Scientist: The target is a DUF2442 domain-containing protein from Pseudomonadota: MHTHANAEEDRTPEIIPPITPSAPWRVREVEPRPQFRLWVRFNDGTEGDVDMAGLVRSSGAGVFAALRDEMLFRQVRLECGAVTWPGDLDLAPDAMYEAIKVHGEWVVE

The starting nanobody, numbered sequentially, is: QVQLVESGGGLVQPGRSLRLSCAASGYTFSRRTVAWYRQAPGKQRELVASIYAGGEALYADSVKGRFTISRDNGKNTVYLQMNSLKPEDTAVYYCNVPAYDYWGQGTQVTVSS

Predicted complex (target, then binder):
């Protein structure tokens, strides 16, 4: 049974607080760089580099081997807060966020 | 609102040159990768050239050596210099910021005798 509508949301009229994104790990900006690198900025303003060269060039690249084609790599874009390429290749934004938050970069393996 | 406006298209004879421009308003190109795509009738749109914020360019094999992408950040404009034009280059040419899916309206290039 739901309690009265004024339960845990019993607030005075909304004072506009500093903006805190509800999903800080969502990517807001992405830019490709030479040698399979990206620069990213997240919803909360965190930013850093993603180094994909090791993954893309490795024998274990799997589906990411397609990005060896730099014409494809340069077509990186954002979809729903995730770094994405044509063909539905994407990077997990939460893993990226944690690595960048701690180390300022993510070296993808 | 972001607008990308292409210009400089036209009808030219094979072997001639055109220079396309893409001017942005409501958006600044200087720290962004910008690309030129083209679409011929009945064909899928294809990437022709791309320039990183740092100025490194990449070209489709079909235009390498003939086309040059460049940027003038002071004018917030990206260019495509198209030399030695061939009938196969006939298409609508679009300027694009791939990361955010910003597109211009396109400019027609027709290479014909």
């Amino acid at each position: 049974m739901h309690t009265h509508a004024n339960a845990e949301e019993d607030r005075t009229p909304e004072i506009i607080p500093p903006i805190t994104p509800s999903a800080p790990w969502r990517v807001r900006e992405v830019e490709p760089r030479p040698q399979f690198r990206l620069w990213v900025r997240f919803n909360d303003g965190t930013e850093g580099d993603v180094d994909m060269a090791g993954l893309v060039r490795s024998s274990g690249a799997g589906v990411f081997a397609a990005l060896r084609d730099e014409m494809l790599f340069r077509q990186v874009r954002l979809e729903c807060g995730a770094v994405t390429w044509p063909g539905d290749l994407d990077l997990a934004p939460d893993a990226m966020y944690e690595a960048i938050k701690v180390h300022g970069e993510w070296v993808v393996e | 609102q972001v607008q990308l406006v292409e210009s400089g298209g036209g009808l030219v004879q094979p072997g001639r040159s055109l220079r396309l421009s893409c001017a942005a308003s409501g958006y600044t190109f200087s720290r962004r990768t910008v690309a030129w795509y083209r679409q011929a009738p009945g064909k899928q749109r294809e990437l022709v050239a791309s320039i990183y914020a740092g100025g490194e360019a990449l070209y489709a094999d079909s235009v390498k050596g003939r086309f040059t992408i460049s940027r003038d950040n002071g004018k917030n404009t990206v260019y495509l210099q198209m030399n030695s034009l061939k009938p196969e280059d006939t298409a609508v040419y679009y300027c694009n910021v791939p990361a955010y899916d910003y597109w211009g309206q396109g400019t027609q290039v027709t290479v014909s005798s």

Colleague: Every structure and outcome here is predicted; none is measured.

Scientist: The first variant changes L to I at position 58 in CDR2 and Y to N at 100 in CDR3. The leucine rests against target E70, M71 and R74; the tyrosine contacts target E29, V30 and L78. How is the bound state affected?

Colleague: It is predicted to be greatly destabilised. No reliable pose emerges, and either mutation could be responsible.

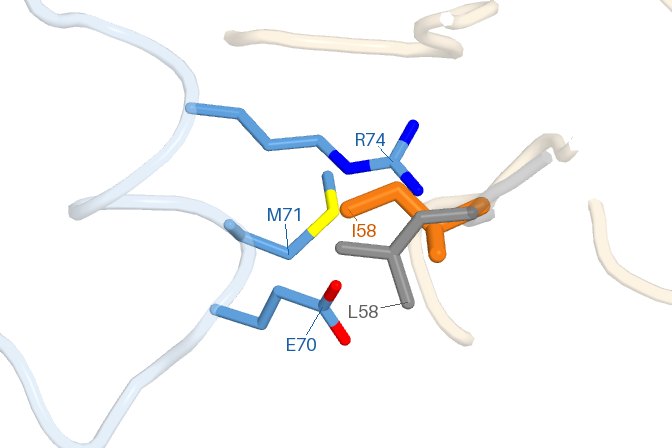
L to I at 58, with the old side chain gray, the new orange, and target E70, M71 and R74 blue. Throughout, dashed lines are the polar contacts of just the one model drawn; some don't hold up in repeat predictions, and the text doesn't count them.

Scientist: Should I prioritize R to N at 32 in CDR1 with A to L at 99? The arginine salt-bridges target E29; the alanine hydrogen-bonds target L78, backbone to backbone.

Colleague: No, predicted binding falls sharply, leaving no dependable pose. Losing the charge pair may contribute.

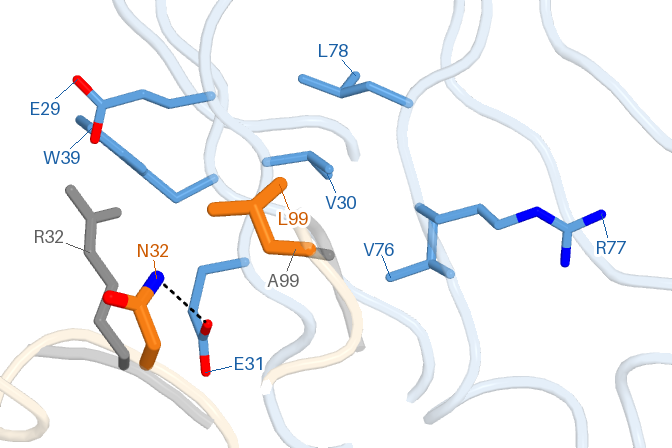
R to N at 32 and A to L at 99, near target E29 and L78.

Scientist: Binder T33 hydrogen-bonds target E31 and meets P32, while binder I51 grazes target R74. With T to S at 33 and I to T at 51, does binding go down?

Colleague: Yes, it drops steeply in the model, with placement uncertain. Both mutations remove nonpolar surface, perhaps loosening the packing.

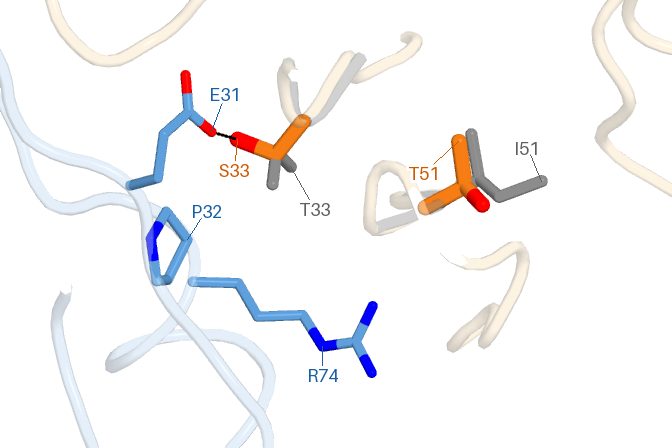
T to S at 33 and I to T at 51, with target E31, P32 and R74.

Scientist: How would you characterise I to V at 51 with E to P at 56? The glutamate touches target P34 and shares a backbone hydrogen bond with R74.

Colleague: The computed complex is strongly destabilised and its geometry unresolved. Proline lacks a backbone NH and may distort CDR2.

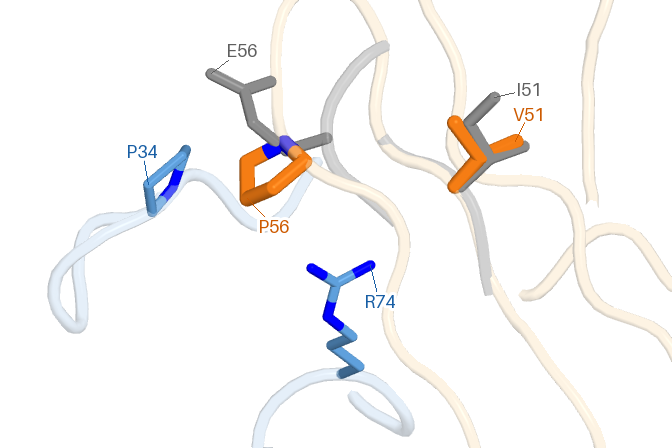
I to V at 51 and E to P at 56, overlaid on the template's pose by target P34 and R74.

Scientist: Is L to E at 58 with Y to H at 100 worth making? The originals lie against target E70 and E29 respectively.

Colleague: No, expected binding falls heavily, without a trustworthy pose. The new glutamate might repel target E70, though histidine could also matter.

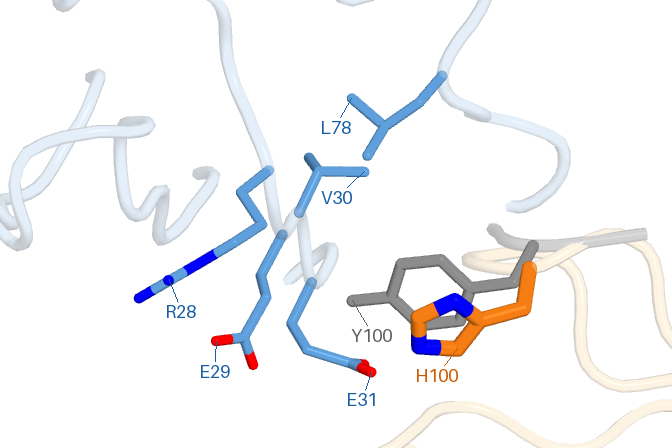
Y to H at 100, overlaid on the template's pose by target E29 and L78.

Scientist: If I introduce I to G at 51 and L to I at 58, both beside target R74, does binding go down?

Colleague: Yes, predicted binding plunges, and no convincing arrangement appears. Glycine may loosen CDR2, and isoleucine's branching may fit poorly.

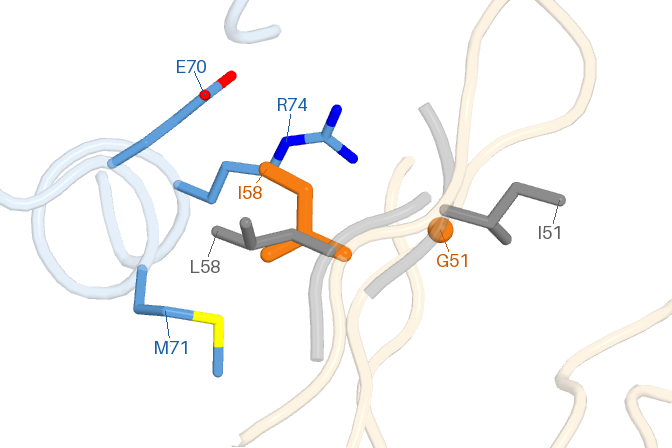
I to G at 51 and L to I at 58, with target E70, M71 and R74.

Scientist: What is the impact of R to K at 32 with Y to T at 52? The arginine pairs with target E29; the tyrosine covers target P32, R33, P34 and R74 and hydrogen-bonds E70.

Colleague: The modelled bound state is severely destabilised, with no clear pose. Lysine keeps the charge, so I suspect the missing ring.

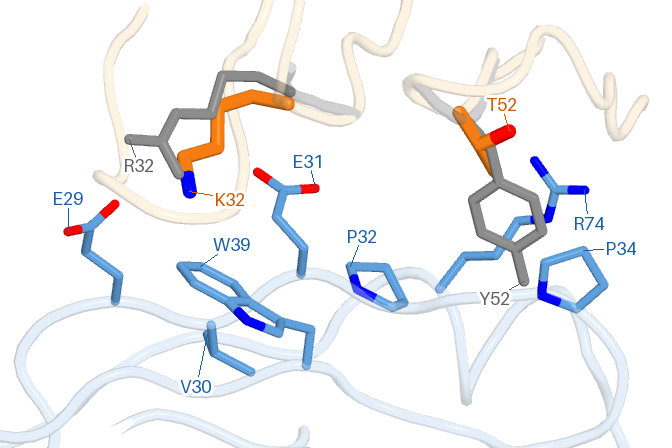
R to K at 32 and Y to T at 52, overlaid on the template's pose by target E29 and P34.

Scientist: Should I prioritize Y to A at 52, over those target prolines, with Y to H at 59, which brushes target M71?

Colleague: No, computed binding is far weaker and the placement unreliable. Alanine probably leaves the prolines uncovered.

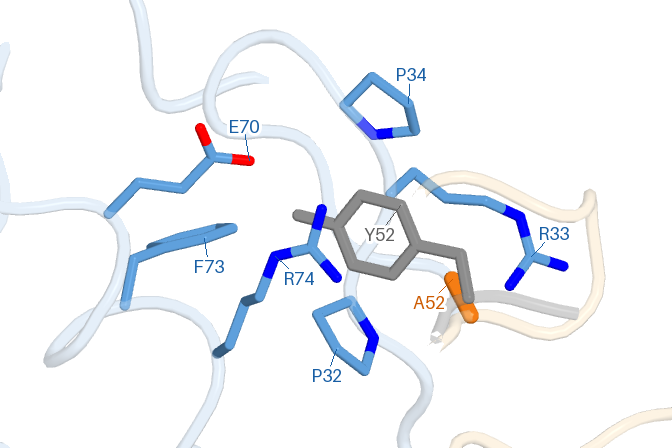
Y to A at 52, overlaid on the template's pose by target P32, P34 and R74.

Scientist: Binder F29 has no lasting target contact, and binder I51 only skims target R74. With F to I at 29 and I to L at 51, does binding drop?

Colleague: No, predicted binding goes up, and this becomes the template. Neither new residue gains contacts. Binder S50 now packs against target R74, but binder Y37 and A99 lose hydrogen bonds, so the contacts don't readily explain the gain.

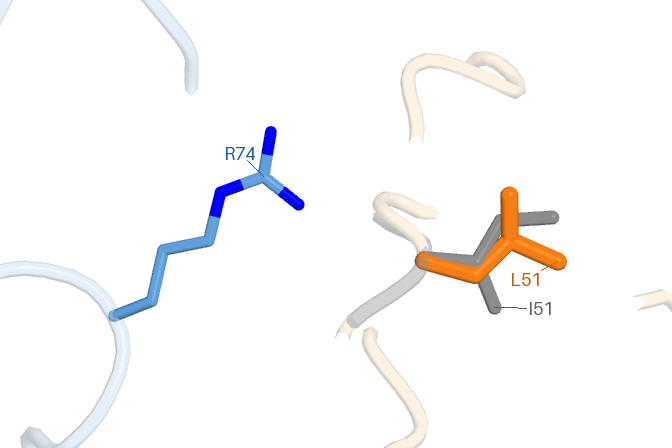
I to L at 51, beside target R74.

Scientist: How does the complex respond to R to F at 32 with Y to N at 52? The arginine pairs with target E29 near R41; the tyrosine still covers the prolines.

Colleague: It is predicted to be much less stable, with no settled pose. Removing both charge and ring packing is the likely cost.

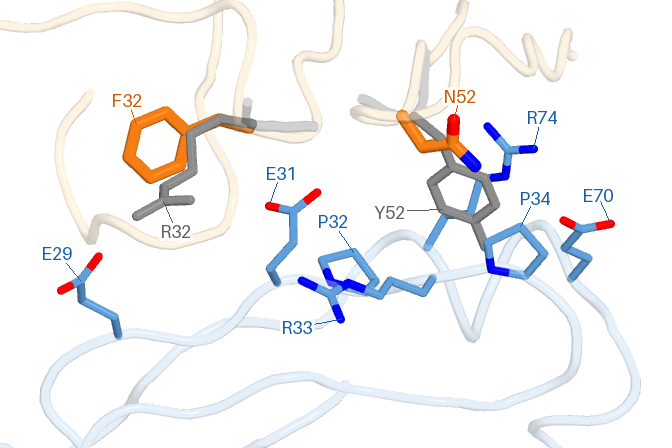
R to F at 32 and Y to N at 52, overlaid on the template's pose by target E29 and P32.

Scientist: Should I prioritize Y to I at 100 alone? In this template, the tyrosine leans on target E29 and hydrogen-bonds it.

Colleague: Yes, predicted binding rises, making this the template. Isoleucine keeps the packing, while binder Y27 now hydrogen-bonds target E29. Apparently an aliphatic side chain suffices when another residue supplies the polar contact.

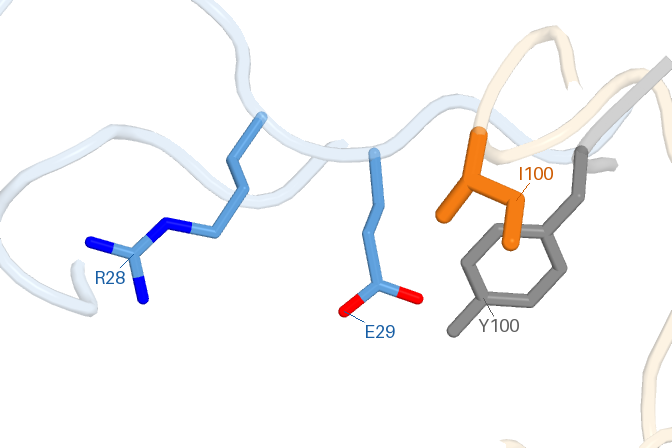
Y to I at 100, with target R28 and E29.

Scientist: Binder Y52 covers target P32 to P34 and R74; binder D101 hardly reaches target R77 and L78. With Y to F at 52 and D to T at 101, does binding go down?

Colleague: No, it goes up in the model, and both mutations join the template. Phenylalanine retains the packing, suggesting the hydroxyl is dispensable. Threonine settles against target R77 and hydrogen-bonds the L78 backbone, while binder T33 gains a hydrogen bond to target P32's backbone. Either mutation could deserve the credit.

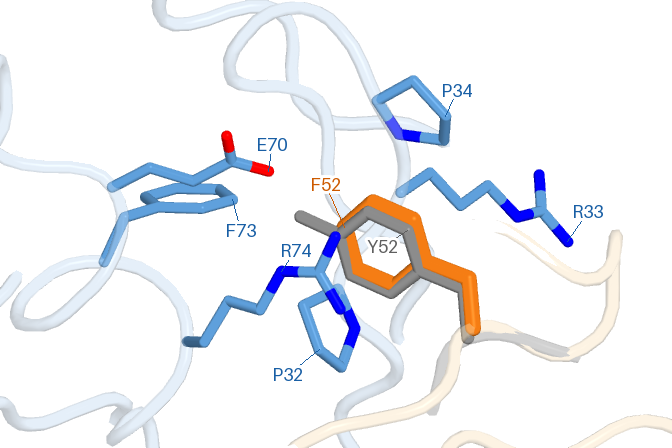
Y to F at 52, with target P32, R33, P34 and R74.

Scientist: How would you characterise L to Y at 58 with T back to D at 101? The leucine sits against target E70, M71 and R74; the threonine holds target R77 and L78.

Colleague: The predicted complex is greatly destabilised, its pose uncertain. Tyrosine may be too bulky, and aspartate may forfeit threonine's contacts.

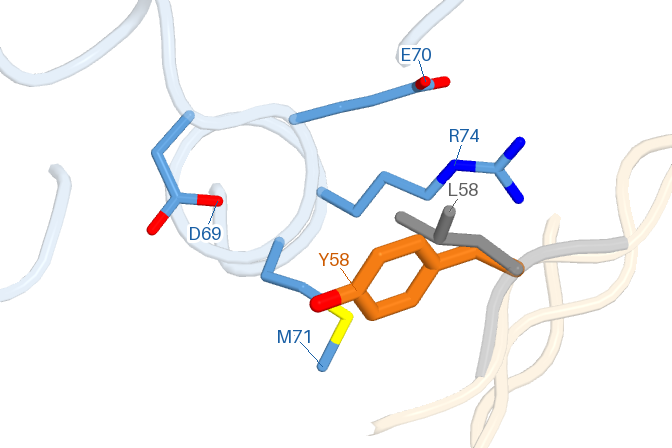
L to Y at 58, overlaid on the template's pose by target E70, M71 and R74.

Scientist: Does F to V at 52, on the target prolines, with T to G at 101, on target R77, deserve priority?

Colleague: No, expected binding falls sharply. Valine only grazes target P32 and R74, and glycine makes no persistent contact. Both seem too small.

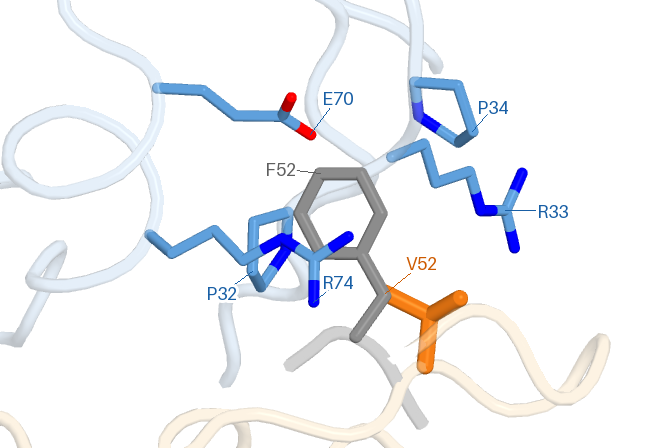
F to V at 52, with target P32, P34 and R74.

Scientist: Binder A53 and Y59 lightly touch target E31 and M71 respectively. With A to N at 53 and Y to R at 59, does binding drop?

Colleague: Yes, computed binding drops a long way. Both contacts stay slight, and binder T101 loses its packing against target R77. That hardly explains so large a fall.

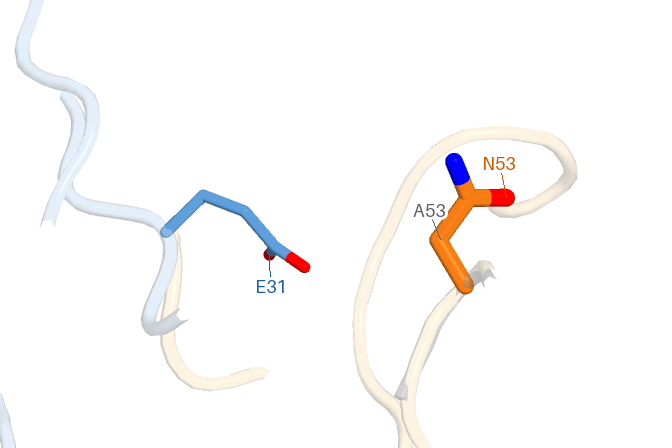
A to N at 53, beside target E31.

Scientist: What do S to W at 50 and F to V at 52 do to the bound state? Both originals pack against target R74, which the serine also hydrogen-bonds.

Colleague: They strongly destabilise it in the prediction, leaving no credible pose. Tryptophan probably crowds serine's site, while valine offers less surface than the ring.

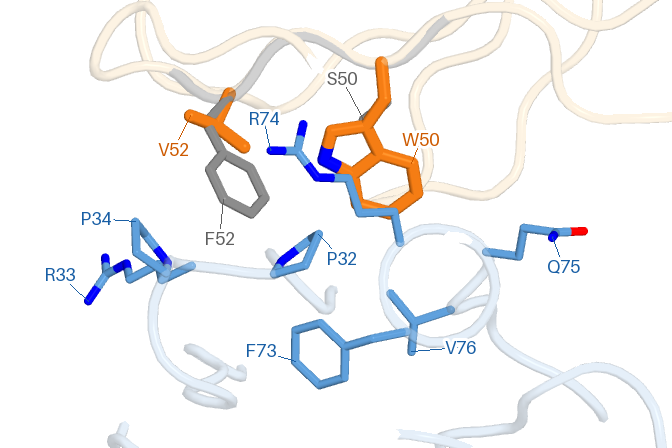
S to W at 50 and F to V at 52, overlaid on the template's pose by target P32 and R74.

Scientist: Should I prioritize P to H at 98 with A to Y at 99? The proline skims target V30, V76 and R77; the alanine now shares a backbone hydrogen bond with target V30.

Colleague: No, predicted binding falls steeply. Histidine hydrogen-bonds target V30's backbone and meets E31, P32 and V76, and tyrosine meets target E29. But binder R32 leaves target W39, and binder T33 loses its bond to target P32. A bulkier CDR3 may displace CDR1.

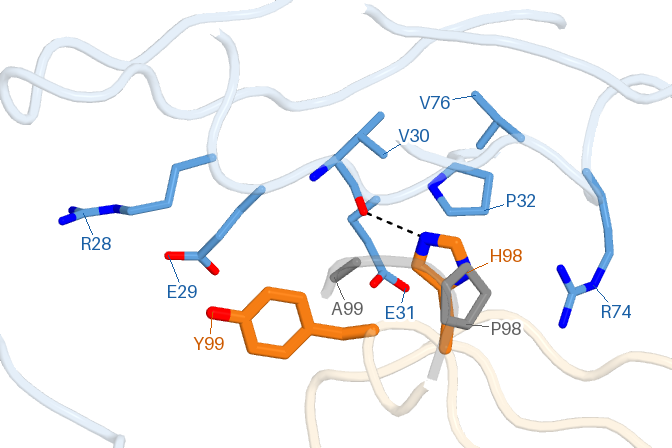
P to H at 98 and A to Y at 99, with target E29, V30 and V76.

Scientist: Binder R32 salt-bridges target E29 and rests on W39, near the like-charged R41. If I introduce R to G at 32, does binding go down?

Colleague: Yes, modelled binding drops. Glycine merely brushes target E31, and binder T33 loses its bond to target P32. Binder R31 takes over the salt bridge, which may partly compensate.

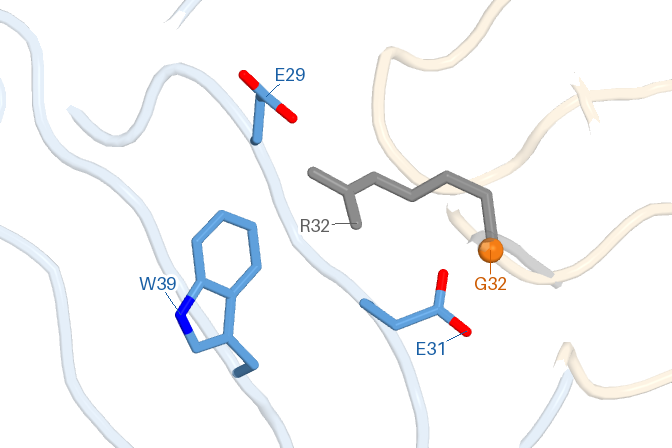
R to G at 32, with target E29, E31 and W39.

Scientist: Which design is best overall?

Colleague: The template carrying F to I at 29, I to L at 51, Y to F at 52, Y to I at 100 and D to T at 101. Its interface is confidently modelled, and its predicted binding is far better than at the start: QVQLVESGGGLVQPGRSLRLSCAASGYTISRRTVAWYRQAPGKQRELVASLFAGGEALYADSVKGRFTISRDNGKNTVYLQMNSLKPEDTAVYYCNVPAITYWGQGTQVTVSS

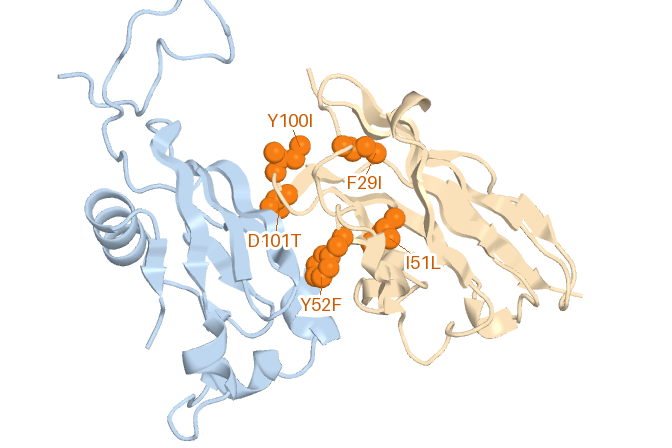
The final complex, with target pale blue, binder pale orange and mutated side chains as orange spheres.

Scientist: So what does this target want from a binder?

Colleague: The predictions favor an aromatic ring at binder position 52, over target P32 to P34 and R74. Nearby, they favor keeping a small hydrogen-bonding serine at 50 and leucine at 58 against the target helix, which framework Y37 and L47 also touch. Around target E29, they favor arginine at binder 32, isoleucine at 100 and a hydrogen-bonding tyrosine at 27. Threonines at binder 33 and 101 combine packing with hydrogen bonds to the target backbone.

They argue against removing the arginine at 32. On the weaker evidence of paired mutations, they also discourage losing the ring at 52, replacing leucine at 58, putting proline at 56, or adding bulk at 50, 98 and 99.